A tryptophan on a loop marked one edge of the binding site on the tyrosine-protein phosphatase domain of human dual specificity protein phosphatase 7. The rest was mostly helical, mixing hydrophobic and charged side chains. Variants of a 90-residue minibinder were ranked against it. Nothing was measured: every structure and outcome was computed.

Target sequence: FPVQILPYLYLGCAKDSTNLDVLGKYGIKYILNVTPNLPNAFEHGGEFTYKQIPISDHWSQNLSQFFPEAISFIDEARSKKCGVLVHCLAGISRSVTVTVAYLMQKMNLSLNDAYDFVKRKKSNISPNFNFMGQLLDFERTLGL

Starting binder: MSEREYRWELRRARFFLRLASDHVEKIRRQLERGEITEEEFEIMKEARRELIRLAEEGKFRLTRELVRALAKPPRALKEKIEEVKRKRRQ

Backbone model:
């Protein structure tokens, strides 16, 4: 099941993104799909707004180049008073990385504090170290 | 490097050392279950030891480089460890 990070922000796996009952229950209308190849299950129905970030959970991948558009997408959901699901395949690396980046910028949190914020809510997070390095660079960019 | 910048770099290095230590413990359990080889485990332990040395010597650029390399396959990580050792001694 998706984990609530903020009143409008949910962190989950691919299975969560295909569960209409859960999406409806949490008022999720925005779905941020952080995978290169998983489909947006309800894209054609007009009920959901999708963004797909085509990044694998791999040491050679650059996820940080997508942080601005991911953050903008999450903020759009907030402004529309809609829930947003940020997901990848397992919900432990890519989607976590994006969520941590969002918290750093939105709440002016250090990487350490943003990571621990998410870890307290979802204890099994394990972003790969390449993505952690990208978050470190992002922290420097934000002046934190 | 300013004193504030040094403290910030040290705080970041300590955070990654905590994560690397947690990771070593996780893969120790994988070794016990036969999911990885002893060589793979030793490479990761050596990476952690080198991270400690780099942080203690204030080599923060090399620390960041090695942190990113922790995600790489064992052979590539081993090559990065040796590269970092050479650069640390210069």
């Amino acid at each position: 099941f998706p984990v609530q990070i903020l009143p409008y922000l949910y962190l989950g796996c691919a299975k969560d993104s295909t569960n209409l009952d859960v999406l409806g229950k949490y008022g999720i209308k925005y779905i941020l799909n952080v995978t290169p190849n998983l489909p947006n299950a309800f894209e054609h129905g007009g009920e959901f707004t999708y963004k797909q970030i085509p990044i694998s959970d791999h040491w050679s991948q650059n996820l940080s180049q997508f942080f601005p558009e991911a953050i903008s997408f999450i903020d759009e959901a907030r402004s529309k008073k809609c829930g947003v699901l940020v997901h990848c395949l397992a919900g432990i690396s890519r989607s976590v990385t994006v969520t941590v980046a969002y918290l750093m910028q939105k709440m002016n949190l250090s990487l350490n504090d943003a990571y621990d914020f998410v870890k307290r809510k979802k204890s099994n997070i394990s972003p790969n170290f390449n993505f952690m390095g990208q978050l470190l660079d992002f922290e420097r960019t934000l002046g934190l | 490097m300013s004193e504030r910048e040094y403290r910030w770099e040290l705080r970041r290095a300590r955070f990654f050392l905590r994560l690397a230590s947690d990771h070593v413990e996780k893969i120790r359990r994988q070794l016990e279950r036969g999911e990885i080889t002893e060589e793979e485990f030793e490479i990761m332990k050596e990476a952690r030891r080198e991270l400690i040395r780099l942080a203690e010597e204030g080599k923060f650029r090399l620390t960041r480089e090695l942190v990113r390399a922790l995600a790489k396959p064992p052979r590539a990580l081993k090559e990065k460890i040796e590269e970092v050792k050479r650069k640390r001694r210069q």

The binder's first helix lay along the target's Tyr115, Phe129, Met132 and Leu136, while its third helix and the following loop reached from the target's Asp137 to Trp59.

## Step 1: Trp8 to Ala, Ala76 to Leu

The form with Trp8 to Ala and Ala76 to Leu was predicted to grip the target about as tightly as the start. The first helix lost its ring contact with the target's Leu144, while Leu76 in the fourth helix reached the target's Trp59, which alanine had not. The start remained the best design so far.

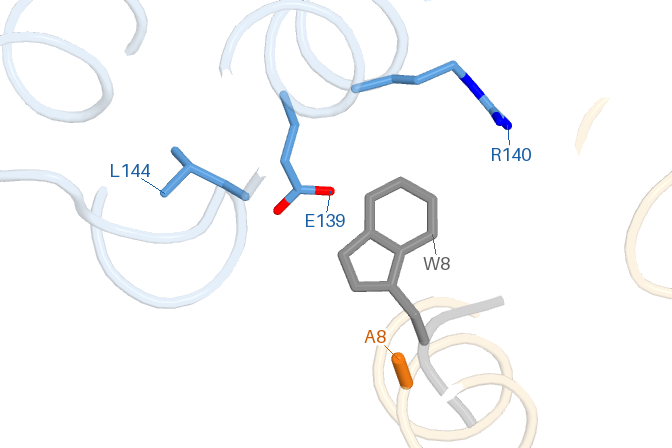
Trp8 to Ala, with the old side chain gray, the new one orange and the target's Glu139, Arg140 and Leu144 blue. Dashes in these pictures mark polar contacts in a single prediction; the text counts only contacts that most of the models share.

## Step 2: Lys72 to Leu, Pro73 to Met

With Lys72 to Leu and Pro73 to Met, binding was expected to stay level. In the binder's loop, leucine rested on the target's Trp59 as lysine had, but methionine gave up proline's contact with that ring. Neither swap was kept.

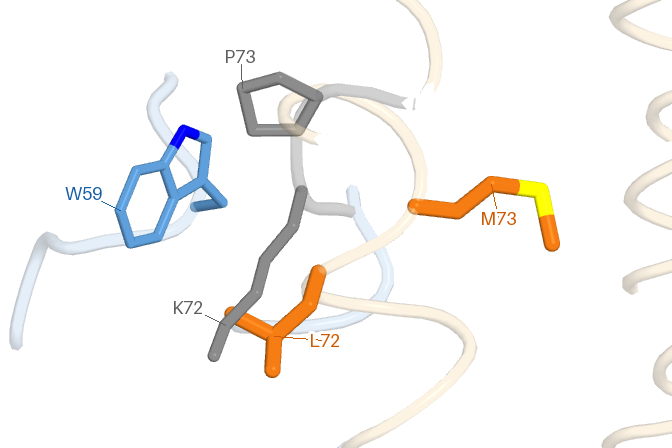
Lys72 to Leu and Pro73 to Met beside the target's Trp59.

## Step 3: Trp8 to Ala, Ile27 to Lys

Trp8 to Ala and Ile27 to Lys yielded a tighter predicted binder, which became the best design so far. Neither new residue in the first helix touched the target steadily. However, the binder's Arg11 gained a salt bridge to the target's Glu139 and a hydrogen bond to its Leu144 backbone. Removing the bulky ring may have made room, but the same removal had brought no such gain in step 1, so neither swap could be credited alone.

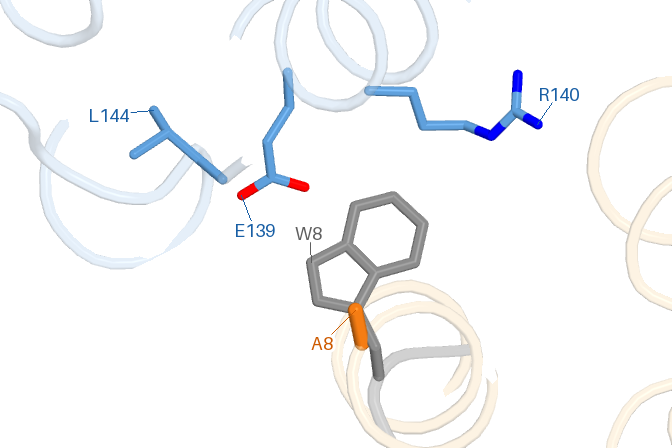
Trp8 to Ala near the target's Glu139, Arg140 and Leu144.

## Step 4: Arg18 to His, His23 to Met

Bearing Arg18 to His and His23 to Met, the binder bound with much the same modelled strength. The shorter histidine lost arginine's hydrogen bond to the target's Asn112 and salt bridge to its Asp116. Further along the first helix, methionine took over the contact with the target's Phe129. Those polar links seemed dispensable in this pairing, which was set aside.

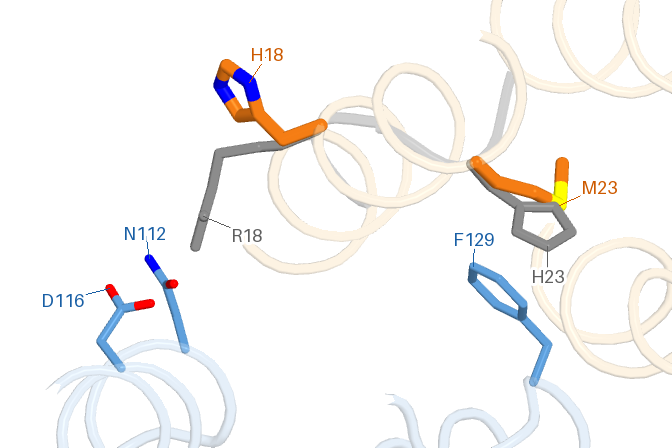
Arg18 to His and His23 to Met with the target's Asn112, Asp116 and Phe129.

## Step 5: Ala20 to Val, Lys72 to Met

With Ala20 to Val and Lys72 to Met, the computed interaction gained strength, and both swaps were carried forward. In the first helix, valine settled against the target's Phe129, which alanine had only grazed. The loop methionine merely brushed the target's Trp59, where lysine had rested. Fuller hydrophobic cover of Phe129 was a plausible cause, though valine was not tested alone, and the binder's Arg11 lost its links from step 3.

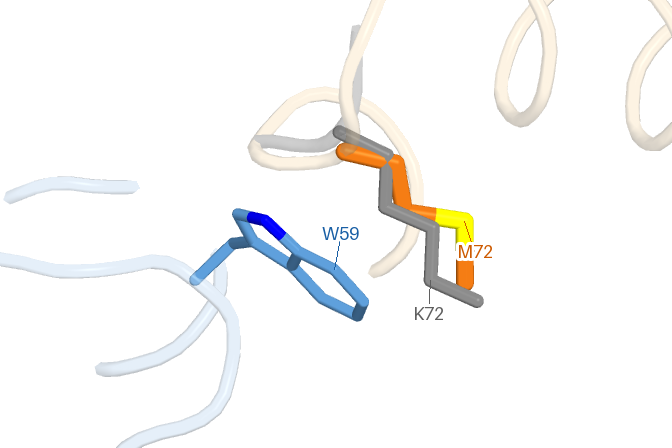
Lys72 to Met next to the target's Trp59.

## Step 6: Leu19 to Tyr, Ala71 to Asn

The form carrying Leu19 to Tyr and Ala71 to Asn was predicted to hold on about as tightly as the best design so far. Tyrosine retained leucine's contacts with the target's Tyr115, Phe129 and Met132, adding a hydrogen bond to its Pro127 backbone. In the third helix, asparagine bonded to the target's Phe129 backbone but left its Trp59 and Asn130. The new hydrogen bonds brought no evident net benefit, and both swaps were dropped.

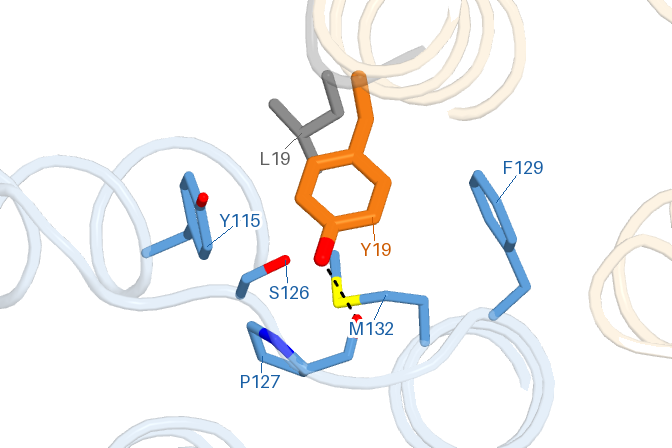
Leu19 to Tyr among the target's Tyr115, Ser126, Pro127, Phe129 and Met132.

## Step 7: Ala76 to Leu

With Ala76 to Leu alone, binding was expected to remain level. The longer side chain again reached from the fourth helix to the target's Trp59, suggesting that extra cover of this ring was worth little. Alanine stayed.

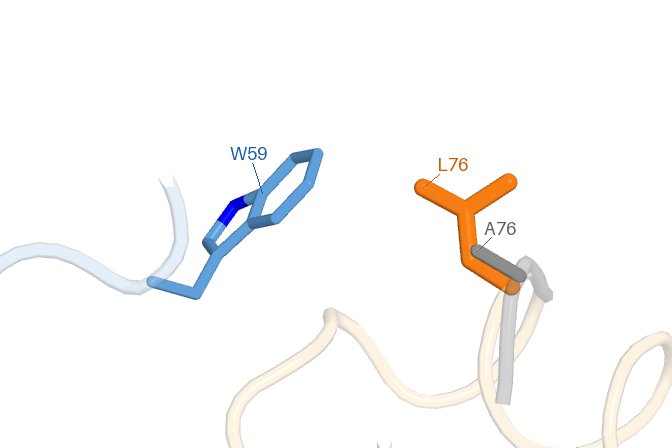
Ala76 to Leu beside the target's Trp59.

## Step 8: Phe16 to Ala

Phe16 to Ala gave a tighter predicted binder and a new best design so far. The ring had pressed from the first helix onto the target's Met132 and Leu136, whereas alanine scarcely reached Leu136. Meanwhile the binder's Glu9 paired with the target's Arg140, and Arg11 regained its links to the target's Glu139 and Leu144, although some other contacts lapsed. The smaller residue perhaps let the helix sit in a way that suited these charge pairs.

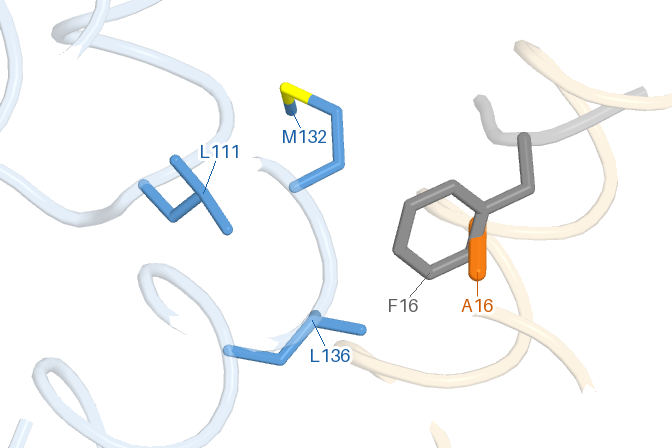
Phe16 to Ala facing the target's Leu111, Met132 and Leu136.

## Step 9: Asp22 to Glu, Val67 to Ile

Carrying Asp22 to Glu and Val67 to Ile, the binder showed essentially unchanged predicted affinity. Neither acid engaged the target steadily, and isoleucine in the third helix met the target's Leu136 as valine had. These conservative swaps were not retained.

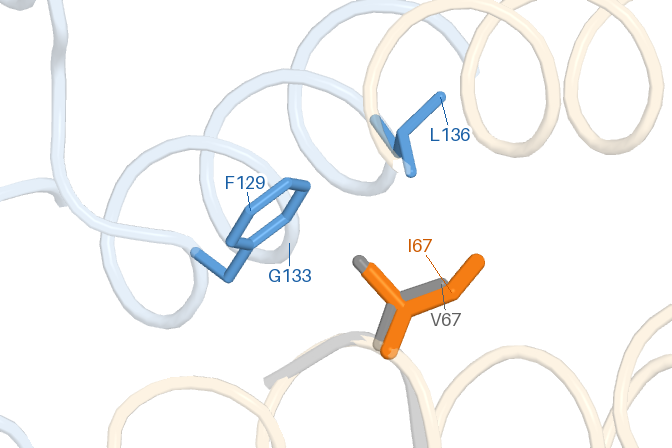
Val67 to Ile near the target's Phe129, Gly133 and Leu136.

## Step 10: Phe15 to Ile, Arg18 to Tyr

After Phe15 to Ile and Arg18 to Tyr, the modelled interaction lost a great deal of strength, and the pair was rejected. Phenylalanine had nestled among the target's Leu111, Asn112, Tyr115 and Met132, while isoleucine reached only the first two. Tyrosine lost arginine's bonds to the target's Asn112 and Asp116. Since losing those bonds had been tolerated in step 4, the missing phenyl ring was the likelier cause, though tyrosine's bulk could have contributed.

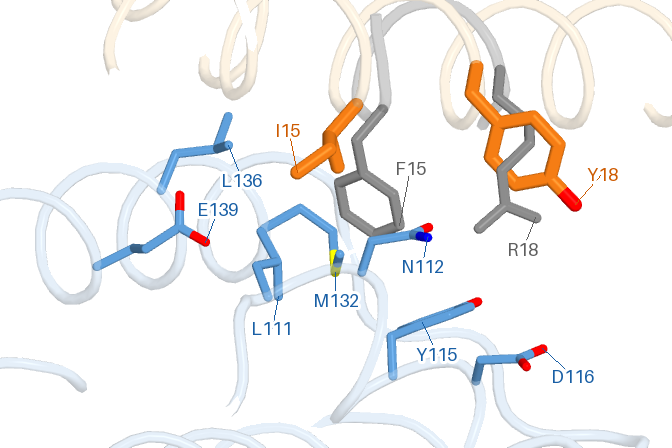
Phe15 to Ile and Arg18 to Tyr with target residues including Leu111, Asn112, Tyr115, Asp116 and Met132.

## Step 11: Arg12 to His

The Arg12 to His form was predicted to grip far less tightly. Histidine still lay against the target's Leu136, Glu139 and Arg140, but a hydrogen bond replaced the salt bridge to Glu139, and the binder's neighbouring Arg11 lost its own bridge. That acid apparently favored a long, positive partner over a short, mostly neutral one. Arginine was retained.

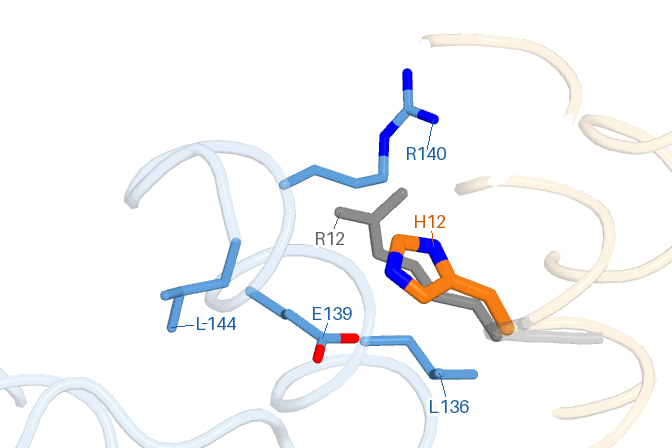
Arg12 to His beside the target's Leu136, Glu139, Arg140 and Leu144.

## Step 12: Arg12 to Gln, Met72 to Val

With Arg12 to Gln and Met72 to Val, binding was expected to decrease, and neither was adopted. Glutamine preserved arginine's packing and hydrogen-bonded to the target's Glu139 and Leu136 backbone, yet both salt bridges to Glu139 again disappeared. Valine leaned on the target's Trp59, as methionine by then did, so the lost charge seemed the better explanation.

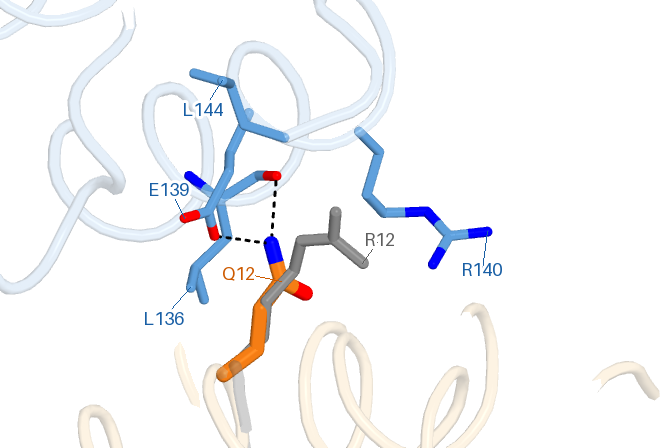
Arg12 to Gln with the target's Leu136, Glu139, Arg140 and Leu144.

## Step 13: Arg68 to Tyr, Ala71 to Tyr

Arg68 to Tyr and Ala71 to Tyr produced a looser predicted binder and were discarded. In the third helix, Tyr68 traded a salt bridge with the target's Asp137 for hydrogen bonds to that acid and the nearby backbone. Tyr71 kept the target's Trp59 and Phe129 but touched its Asn128 instead of Asn130. Lost charge or added bulk might have been responsible, and the pairing could not separate them.

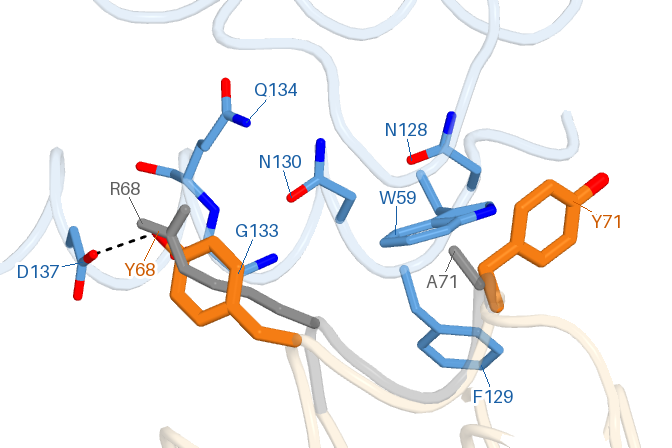
Arg68 to Tyr and Ala71 to Tyr along the target's Trp59, Asn128, Phe129, Asn130, Gly133, Gln134 and Asp137.

## Step 14: Arg11 to Leu, Arg12 to Tyr

Bearing Arg11 to Leu and Arg12 to Tyr, the binder was predicted to bind much less strongly. Both arginines had formed salt bridges with the target's Glu139, which neither replacement could supply. The variant could not be placed reliably on the target, so its contacts were unknown and the role of charge remained an inference. Both arginines stayed.

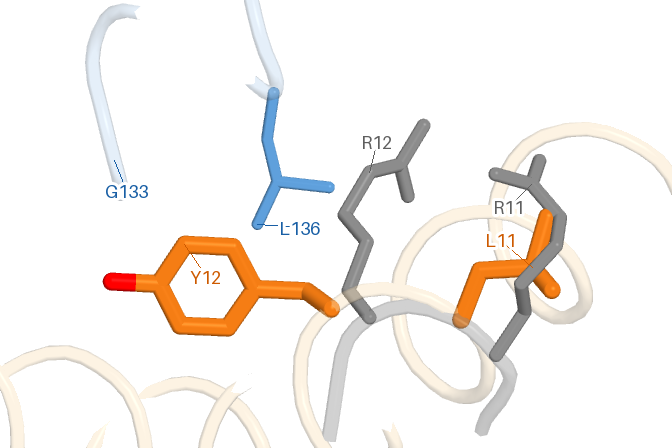
Arg11 to Leu and Arg12 to Tyr, with the old binder laid onto the new pose, near the target's Gly133 and Leu136.

## Step 15: Ala71 to Gly, Met72 to Gly

With Ala71 to Gly and Met72 to Gly, the computed interaction roughly kept its strength. Where the third helix met the loop, packing against the target's Trp59, Phe129 and Asn130 dwindled to glancing contact, suggesting that these two side chains contributed little. The swaps were not carried forward.

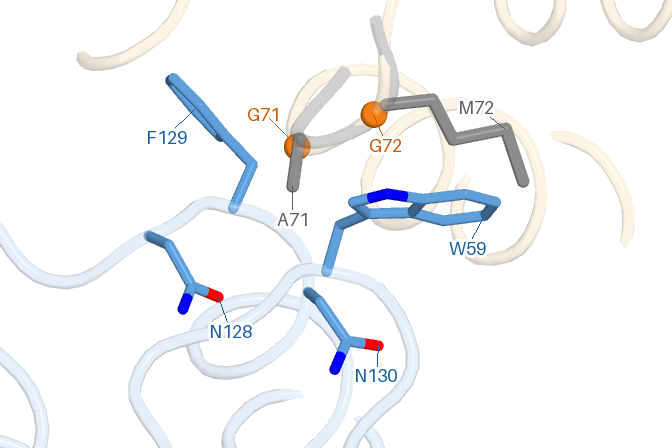
Ala71 to Gly and Met72 to Gly by the target's Trp59, Asn128, Phe129 and Asn130.

## The best design and what the target favored

The design from step 8 was best overall, combining Trp8 to Ala, Phe16 to Ala, Ala20 to Val, Ile27 to Lys and Lys72 to Met. It ranked far above the start, with a confidently predicted interface.

Final binder: MSEREYRAELRRARFALRLVSDHVEKKRRQLERGEITEEEFEIMKEARRELIRLAEEGKFRLTRELVRALAMPPRALKEKIEEVKRKRRQ

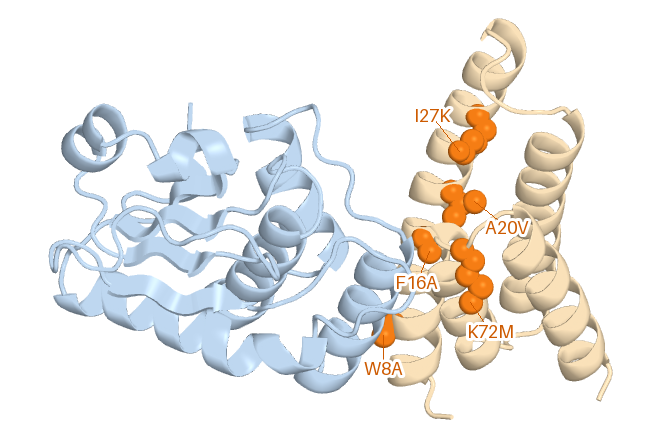
The whole final complex, with the target pale blue, the binder pale orange and side chains that differ from the start as orange spheres.

The predictions favored an interface carried largely by the binder's first helix. Its hydrophobic centre was an aromatic ring at position 15 against the target's Leu111, Tyr115 and Met132, supported by positions 19 and 20 covering the target's Phe129. Arginines at binder positions 11 and 12 met the target's Glu139, with the clearest evidence for 12, and an acid at 9 faced the target's Arg140. On the third helix, arginine at 68 opposite the target's Asp137, together with a small residue at 71, was preferred to two tyrosines.

The predictions argued against removing the positive charge opposite the target's Glu139, against a bulky ring at binder position 16, and probably against shrinking the ring at 15. Extra packing on the target's Trp59 brought no predicted gain, and variants that traded salt bridges for neutral hydrogen bonds were expected to bind more weakly.